# Polyketide cyclase / dehydrase and lipid transport protein: a minibinder studied swap by swap

The target is a polyketide cyclase / dehydrase and lipid transport protein from Actinomycetota, possibly one domain of it.

Target sequence: MDRFTEQRRADAPIEDCWDVLVSPDDAPRWAPFVSRASASGDPGVSRRLTVTGSLLGMTMDVEQTVDVWDAPTAYGWRMASPFPVRLRVELVEVDPATTDVEATLEVALDRLPVGRRIAGATIRRQIARSADNLVALVEGRTP

Starting binder, the first parent sequence: DDDEDEEEEEEEIRRELKKLIDKFKKLIKSNDEETVKFLIFILLMILEDFPELVDDPKLRKKLLPLLARAKEKWEEFEKRQ

In silico complex, binder last:
Amino acid sequence: MDRFTEQRRADAPIEDCWDVLVSPDDAPRWAPFVSRASASGDPGVSRRLTVTGSLLGMTMDVEQTVDVWDAPTAYGWRMASPFPVRLRVELVEVDPATTDVEATLEVALDRLPVGRRIAGATIRRQIARSADNLVALVEGRTP
Amino acid sequence: DDDEDEEEEEEEIRRELKKLIDKFKKLIKSNDEETVKFLIFILLMILEDFPELVDDPKLRKKLLPLLARAKEKWEEFEKRQ
């Protein structure tokens, strides 16, 4: 598994960061190619997430399973199909109005027969963009 | 100069994309669902990151048939499930 890590500091309380991070309704607002996300099951580990991506006229549905839920400091999910992906986000309270965000994405790039370099570059840009968007969203909700 | 570094990186991405398109035309015929779906995801993410590539007439001529074939192949895999 190839690992991609991004770190940001958000001018927002940790609880505001957490609420956006774990809300399926907010995912389309910060994850650029996600058009819809929904959850089944209680909040917490084993919750199922159905995520719809829409790019260039293609609609793709993927299933994710929450495997980390330590509110408000750690959230994560895994995806087994169509290929293995794992996300982990850690939140650290710097002070009551400021939170450090660390997002780590793991992707099985070794399973690609071609295009591993460009895939790694694209994934790095996507997680960086998603982290920026998440920070902007939580900061925009903070008065 | 940071602007020159970005231009060199973009040109590298264009070269890698051309290689990916050529290889993908062959690989998309495979029945290996995991590999084909992974390649489709990667192609779509590249086009999201570099939308100016869709504006390049030479690349667009190669990409449009490939995207149409990718959609068909994804649907074939979904019907098998």

The structures and binding outcomes here are all computed estimates; none has been measured.

## L20Y, E34Y, F38I, I42Y

This round makes four swaps in the binder. On helix 1, Leu20 only grazes the target's Val114. On helix 2, Glu34 lies against the target's Phe83 and forms a salt bridge with its Arg111, Phe38 fills a pocket lined by Phe83, Val107, Ala108, Leu109 and Leu112, and Ile42 touches Leu112 and Ala119.

Consider the four together: relative to the parent sequence, the predicted affinity is lowered, and by a wide margin. The model finds no reliable placement for the new side chains, so there are no new contacts to read. One likely contributor is Tyr34, which has no negative charge to offer Arg111, but the swaps cannot be judged separately. The parent sequence stays as it was.

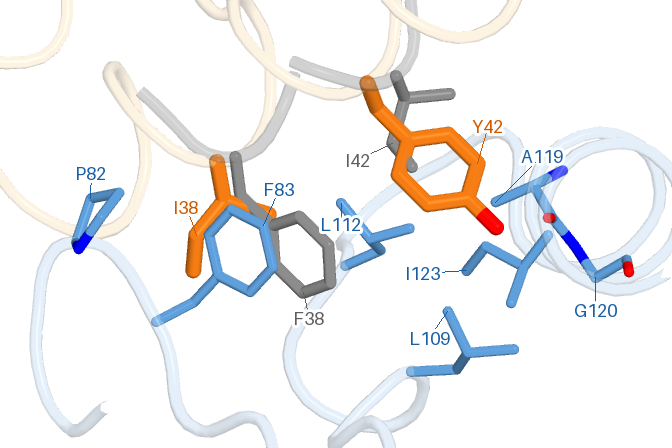
F38I and I42Y laid onto the earlier pose, with old side chains in gray, new ones in orange and target residues including Phe83, Leu109, Leu112 and Ala119 in blue. Throughout, dashed lines are the polar contacts of just the one model drawn; the text follows the consensus of the predictions, so the two can differ.

## E48V

Glu48 sits near the end of the binder's helix 2, where it rests on the target's Leu55.

E48V vs. the parent sequence: equivalent, by prediction. Val48 now touches the target's Phe33 and Leu56 instead of Leu55. Glu48 has no charged partner here, so replacing it with a small hydrophobic side chain probably costs little and gains little. The swap is not carried forward.

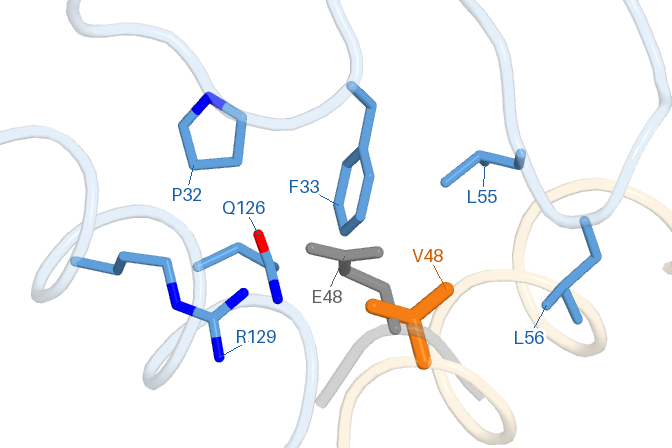
E48V beside the target's Phe33, Leu55 and Leu56.

## F41Y

Phe41, in the middle of the binder's helix 2, lies against the target's Met60 and Phe83.

Against the target, F41Y makes for a worse binder in the model's estimate. Tyr41 keeps both contacts and adds one to the target's Leu55, so the contacts alone do not explain the loss. A plausible reason is that tyrosine's hydroxyl brings polarity into largely hydrophobic surroundings. Phe41 stays in the parent sequence.

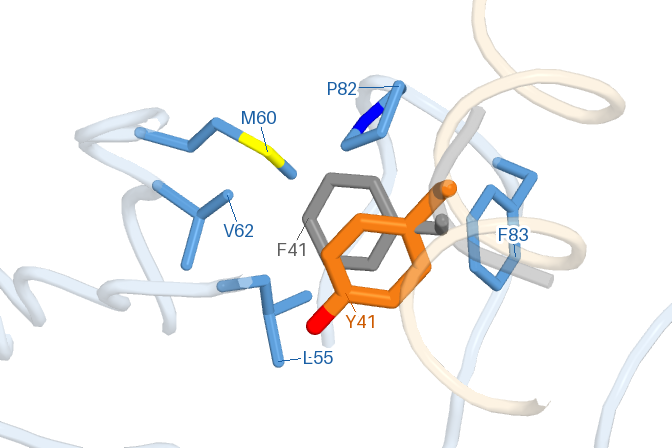
F41Y beside the target's Leu55, Met60 and Phe83.

## E16D, E34Q, F41L, A70Y

Four binder positions change at once. Glu16 on helix 1 touches the target's Ile118. Glu34 contacts Phe83 and pairs with Arg111, Phe41 lies on Met60 and Phe83, and Ala70 on helix 4 just reaches Met58.

For this set, the predicted effect is strongly unfavorable for binding. Again the model offers no dependable pose, so the new contacts are unknown. The loss of charge at position 34, opposite Arg111, may contribute, but nothing in this round separates it from the other three swaps. The parent sequence is unchanged.

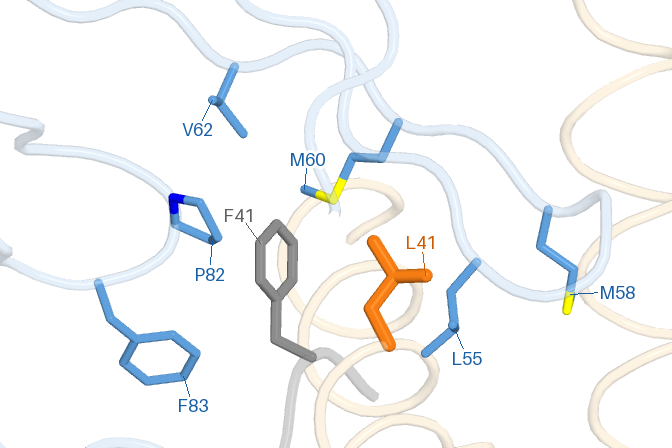
F41L beside the target's Met58, Met60, Pro82 and Phe83.

## L44M

Leu44 faces a hydrophobic patch of the target from the binder's helix 2, touching Leu55, Leu56, Met58 and Met60.

The short version for L44M: likely no change in predicted binding. Met44 keeps Leu55, Met58 and Met60 and trades Leu56 for Phe33, while the binder's Trp74 loses its contact with Met58. Both leucine and methionine are uncharged and hydrophobic, which probably explains why the patch accepts either. Leu44 is retained.

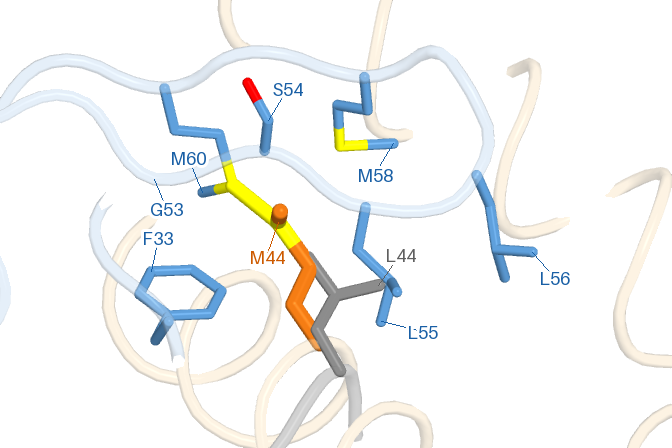
L44M beside the target's Phe33, Leu55, Met58 and Met60.

## L44N

The same position changes again, from the same parent sequence, so Leu44 still starts with Leu55, Leu56, Met58 and Met60 of the target around it.

There is reason to expect that L44N makes binding to the target weaker, according to the model. Asn44 holds on to Leu55 and Leu56 but loses both methionines. Elsewhere, the binder's Asp49 gains a contact with the target's Arg125. Asparagine is shorter than methionine and far more polar than leucine, a likely mismatch for this hydrophobic patch. Leu44 remains.

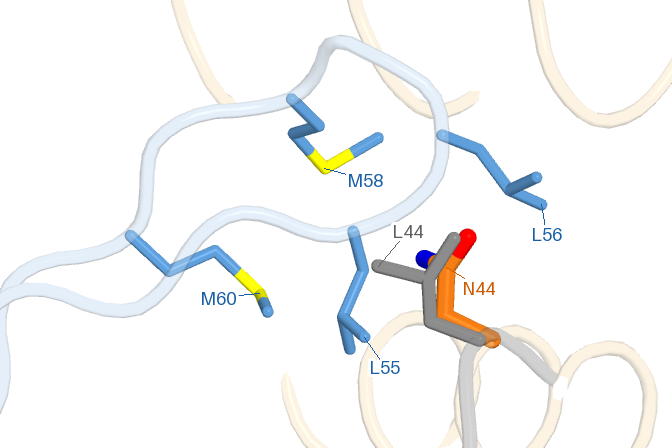
L44N beside the target's Leu55, Leu56, Met58 and Met60.

## E52N

Glu52 lies on the binder's short helix 3 and makes no lasting contact with the target.

Consider E52N: relative to the parent sequence, the predicted affinity is raised. Asn52 does not touch the target either, so the contacts leave the gain unexplained. The swap does remove a negative charge from the binder, but whether that matters cannot be told from this round. E52N is carried forward into a new parent sequence.

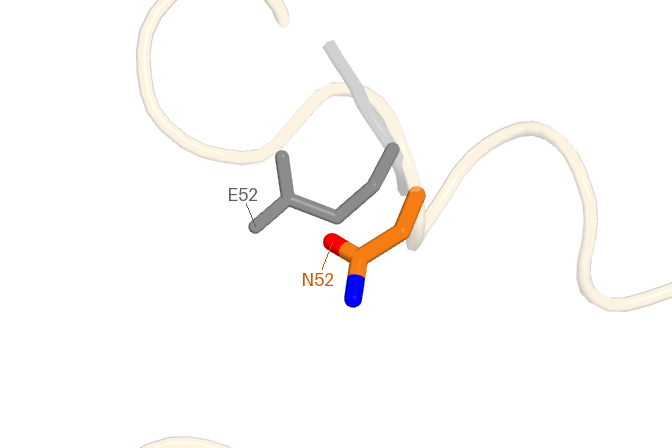
E52N on the binder, with no target residue close enough to be drawn.

## W74F

Trp74, on the binder's helix 4, covers the target's Met58 and Met60.

W74F vs. the parent sequence: much weaker, by prediction. Phe74 keeps Met58, picks up Thr59 and loses Met60. Other losses lie farther off: the binder's Glu9 no longer pairs with the target's Arg125, Glu34 leaves Phe83, and Thr35 leaves Pro113. Phenylalanine is aromatic but smaller than tryptophan, so it probably covers less of the surface on its own. Trp74 stays.

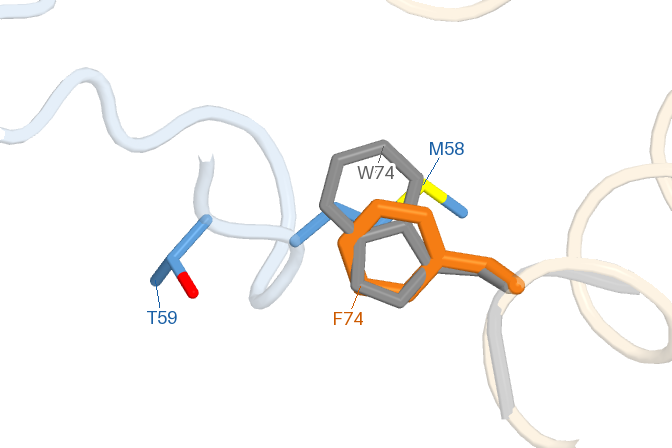
W74F with the old binder laid onto the new pose, beside the target's Met58 and Thr59.

## E34Q

Here Glu34 changes alone. In the parent sequence it contacts the target's Phe83 and Arg111 and forms a salt bridge with that arginine.

Against the target, E34Q makes for a much worse binder, as modelled. Gln34 does little more than brush Met60, and the whole binder shifts. Glu16, Phe38 and Leu39 gain contacts with Arg117, Pro82 and Pro113 respectively, but Glu9 loses its salt bridge with Arg125, Lys23 leaves Val114 and Thr35 leaves Pro113. Glutamine is close to glutamate in size but carries no charge, so the lost attraction to Arg111 is the likely cause. Glu34 is kept.

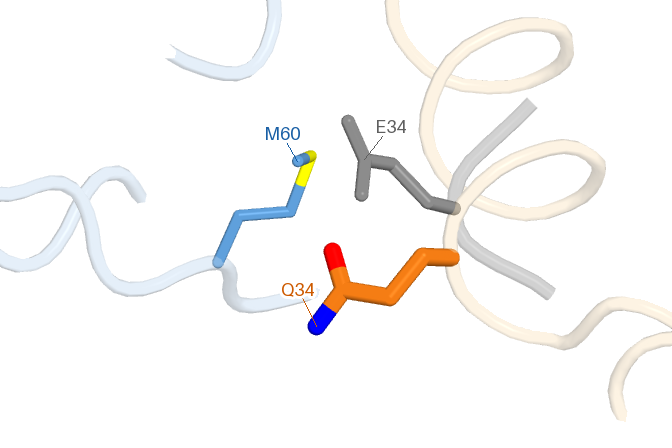
E34Q with the old binder laid onto the new pose, beside the target's Met60.

## L39W, I42W, E48I, W74V

Three of these swaps fall on the binder's helix 2 and one on helix 4. Leu39 touches the target's Leu112, Ile42 touches Ala119 and Ile123, Glu48 touches Phe33, and Trp74 covers Met58 and Met60.

For the four together, the predicted effect is unfavorable for binding. Trp42 spreads over Leu112, Val114, Ala119, Thr122 and Ile123, Trp39 moves to Pro113, and Ile48 adds Leu55 to Phe33, but Val74 keeps only Met58. The pose shifts: Glu16 gains contacts around Gly115 and Arg117, while Glu9 loses its salt bridge with Arg125, Lys23 leaves Val114 and Glu34 leaves Phe83. The added bulk may force this shift, though no single swap can be blamed. None is carried forward.

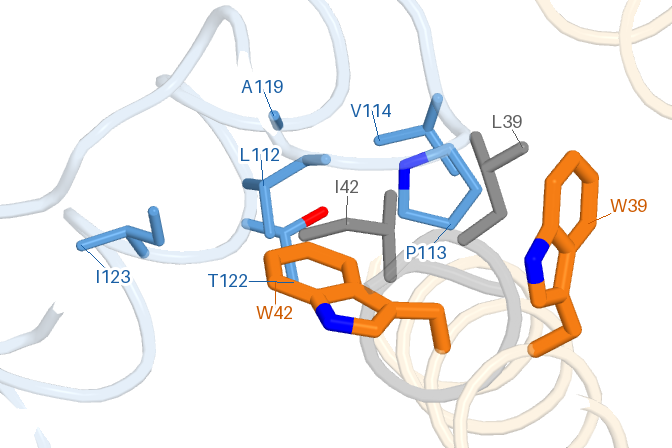
I42W and L39W beside the target's Leu112, Pro113, Ala119 and Ile123.

## L20M, K37M, M45I, W74F

This round changes one binder residue on helix 1, two on helix 2 and one on helix 4. Leu20 touches the target's Val114 and Lys37 lies on Pro82. Met45 contacts Phe33, Thr122, Ile123 and Gln126, and its backbone hydrogen-bonds to Thr122. Trp74 covers Met58 and Met60.

The short version for this set: likely better binding, by prediction. Met20 moves to Gly115, Met37 adds Met60 to Pro82, Ile45 gains Leu55 but gives up Ile123 and the backbone hydrogen bond, and Phe74 touches Met58, Thr59 and Met60. Leu27 reaches Pro113, Asp32 forms a salt bridge with Arg111, and Glu34 meets Pro84. In exchange, Thr35 leaves Pro113, Phe38 leaves Ala108 and Ile40 leaves Met58. An uncharged Met37 probably suits Met60 and Pro82 better than lysine, but the gain belongs to the set. W74F, heavily unfavorable alone, is evidently sensitive to its company. All four swaps enter the new parent sequence, alongside E52N.

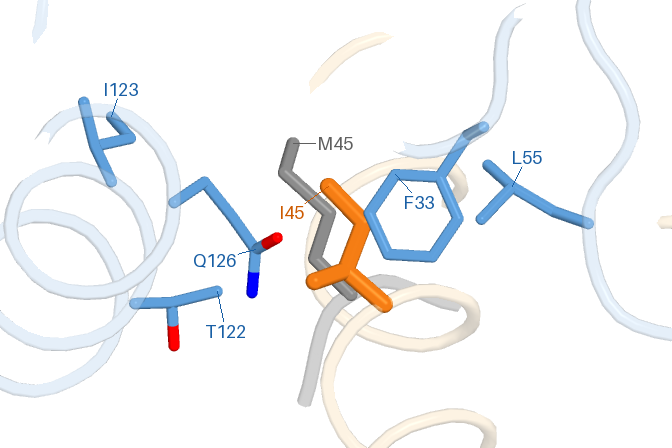
M45I beside the target's Phe33, Leu55, Thr122, Ile123 and Gln126.

## I46V

Ile46, on the binder's helix 2, rests against the target's Ile118.

There is reason to expect that I46V makes binding to the target neither stronger nor weaker, as far as the model can tell. Val46 keeps Ile118. Leu17 and Ile42 also reach that residue, and Thr35 regains Pro113, while Asp32 loses its salt bridge with Arg111. Valine is only slightly smaller than isoleucine and just as hydrophobic, which fits the small effect. Ile46 stays.

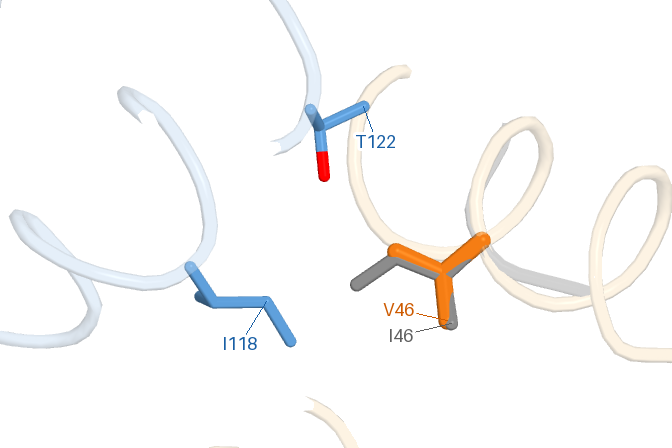
I46V beside the target's Ile118 and Thr122.

## E9D, E12D, L44Y, D49V

Three of these four binder residues are acids. Glu9 pairs with the target's Arg125 and Glu12 with Arg117. Asp49 forms salt bridges with Arg125 and Arg129 and a hydrogen bond to Gln126. The fourth, Leu44, touches Leu55 and Met58.

Consider the set: relative to the parent sequence, the predicted affinity is lowered severely. The model settles on no trustworthy pose, so the new contacts cannot be described. D49V removes a charge that faces two arginines, a plausible source of harm, but its share is not isolated. The parent sequence stands.

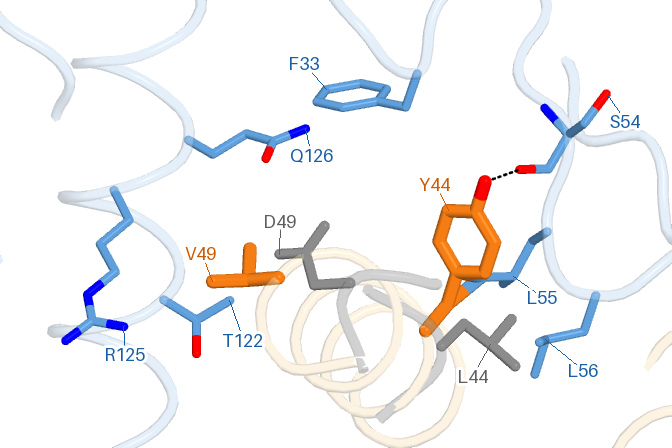
L44Y and D49V beside the target's Leu55, Leu56, Arg125 and Gln126.

## I13F, M20R, K71M, E78N

Ile13 and Met20, on the binder's helix 1, touch the target's Ile118 and Gly115. On helix 4, Lys71 lies on Met58. Glu78 contacts Met60 and hydrogen-bonds to the backbone of Asp61, despite the like charge of that residue's side chain.

These four swaps vs. the parent sequence: far weaker, by prediction. Phe13 adds Ala121 to Ile118, Arg20 turns to Val114, and Met71 keeps Met58, but Asn78 makes no lasting contact. Phe24 gains Val114, while Leu39, Phe41 and Phe74 lose Leu112, Pro82 and Thr59. The missing hydrogen bond at position 78 may matter, though the swaps came together. None is kept.

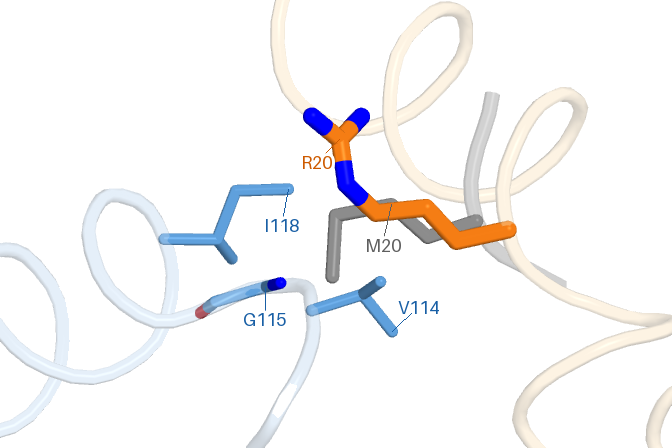
M20R beside the target's Val114, Gly115 and Ile118.

## E9H, I42L, E48V, F77V

Glu9 pairs with the target's Arg125, and Ile42 touches Ala119, Thr122 and Ile123. Glu48 contacts Phe33 and Leu56 and hydrogen-bonds to the backbone of Leu56. Phe77, on the binder's helix 4, covers Met60, Ser81 and Pro82.

Against the target, this combination makes for a far worse binder, as predicted. His9 keeps only a hydrogen bond to Arg125, Leu42 loses Ile123, Val48 keeps its two neighbors without the hydrogen bond, and Val77 touches nothing steadily. Glu12 also loses its salt bridge with Arg117, and Glu78 its hydrogen bond to Asp61. Valine is much smaller than phenylalanine, which likely explains the bare patch at position 77, but not necessarily the whole loss. The parent sequence is unchanged.

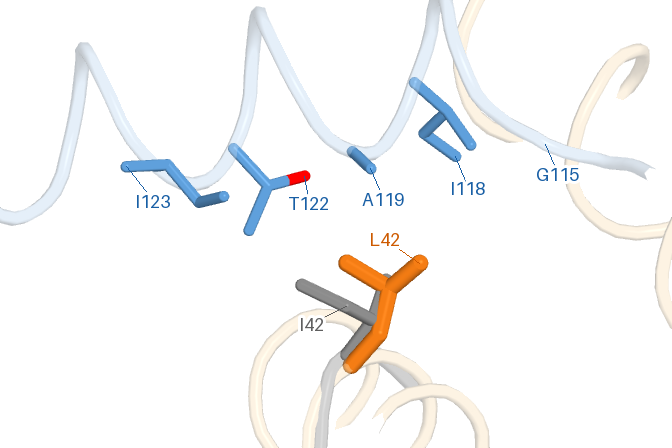
I42L beside the target's Ala119, Thr122 and Ile123.

## L53Q

Leu53, on the binder's helix 3, has no steady contact with the target.

For L53Q, the predicted effect is strongly unfavorable for binding. Gln53 does not touch the target either, yet the pose shifts. Leu17 gains Ile118, and Lys23 and Phe24 gain Pro113, while Glu9 loses its salt bridge with Arg125, Ile13 leaves Ile118 and Lys23 leaves Val114. Perhaps the hydrophobic Leu53 supports the binder's own fold, where a polar glutamine would fit poorly; the contacts cannot confirm it. Leu53 stays.

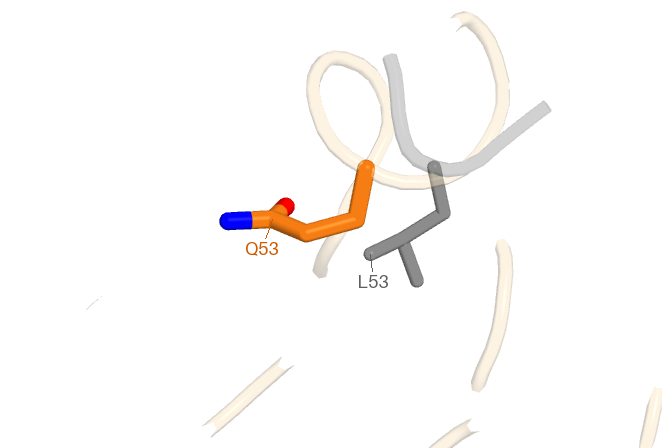
L53Q with the old binder laid onto the new pose and no target residue close enough to be drawn.

## The best design

The best design overall carries E52N, L20M, K37M, M45I and W74F, and is predicted to bind far more strongly than the starting binder.

Final binder sequence: DDDEDEEEEEEEIRRELKKMIDKFKKLIKSNDEETVMFLIFILLIILEDFPNLVDDPKLRKKLLPLLARAKEKFEEFEKRQ

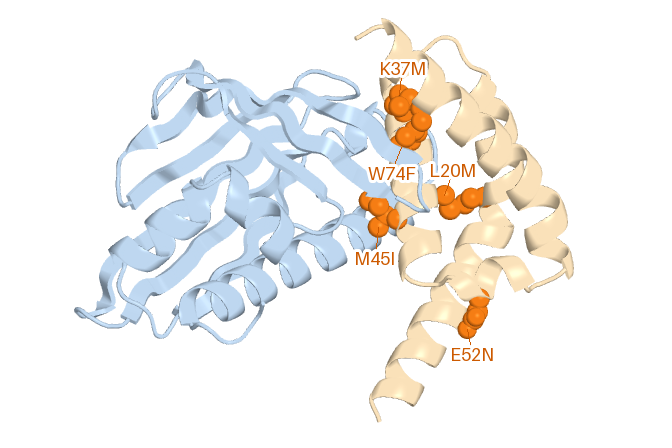
The whole final complex, with the target in pale blue, the binder in pale orange and the side chains that differ from the start as orange spheres.

## What this target wants from a binder

The predictions favor acids facing the target's arginines. The clearest case is Glu34 opposite Arg111: removing its charge alone is heavily unfavorable. Glu9, Glu12 and Asp49, near Arg125, Arg117 and Arg129, probably deserve the same care, though they changed only in company.

Between these charges, the predictions favor a hydrophobic helix 2. Position 44 accepts leucine or methionine but not asparagine, and position 41 favors phenylalanine over tyrosine. Position 46 tolerates valine, as does position 48 when changed alone. Phe38 and Ile42 fill the pocket around Leu112 and Ala119, and every set that altered either one lost. Methionine at 37 and isoleucine at 45 belong to a favorable set, without individual proof.

On helix 4, Phe74 works only alongside its partner swaps, while Phe77 and Glu78 are best left alone until tested singly. Positions away from the target count too: Asn52 is favored and Gln53 is not. The main things to avoid are neutralizing Glu34, putting polar groups into the patch around Leu55, Met58 and Met60, and assuming that a swap will behave the same way in a different sequence.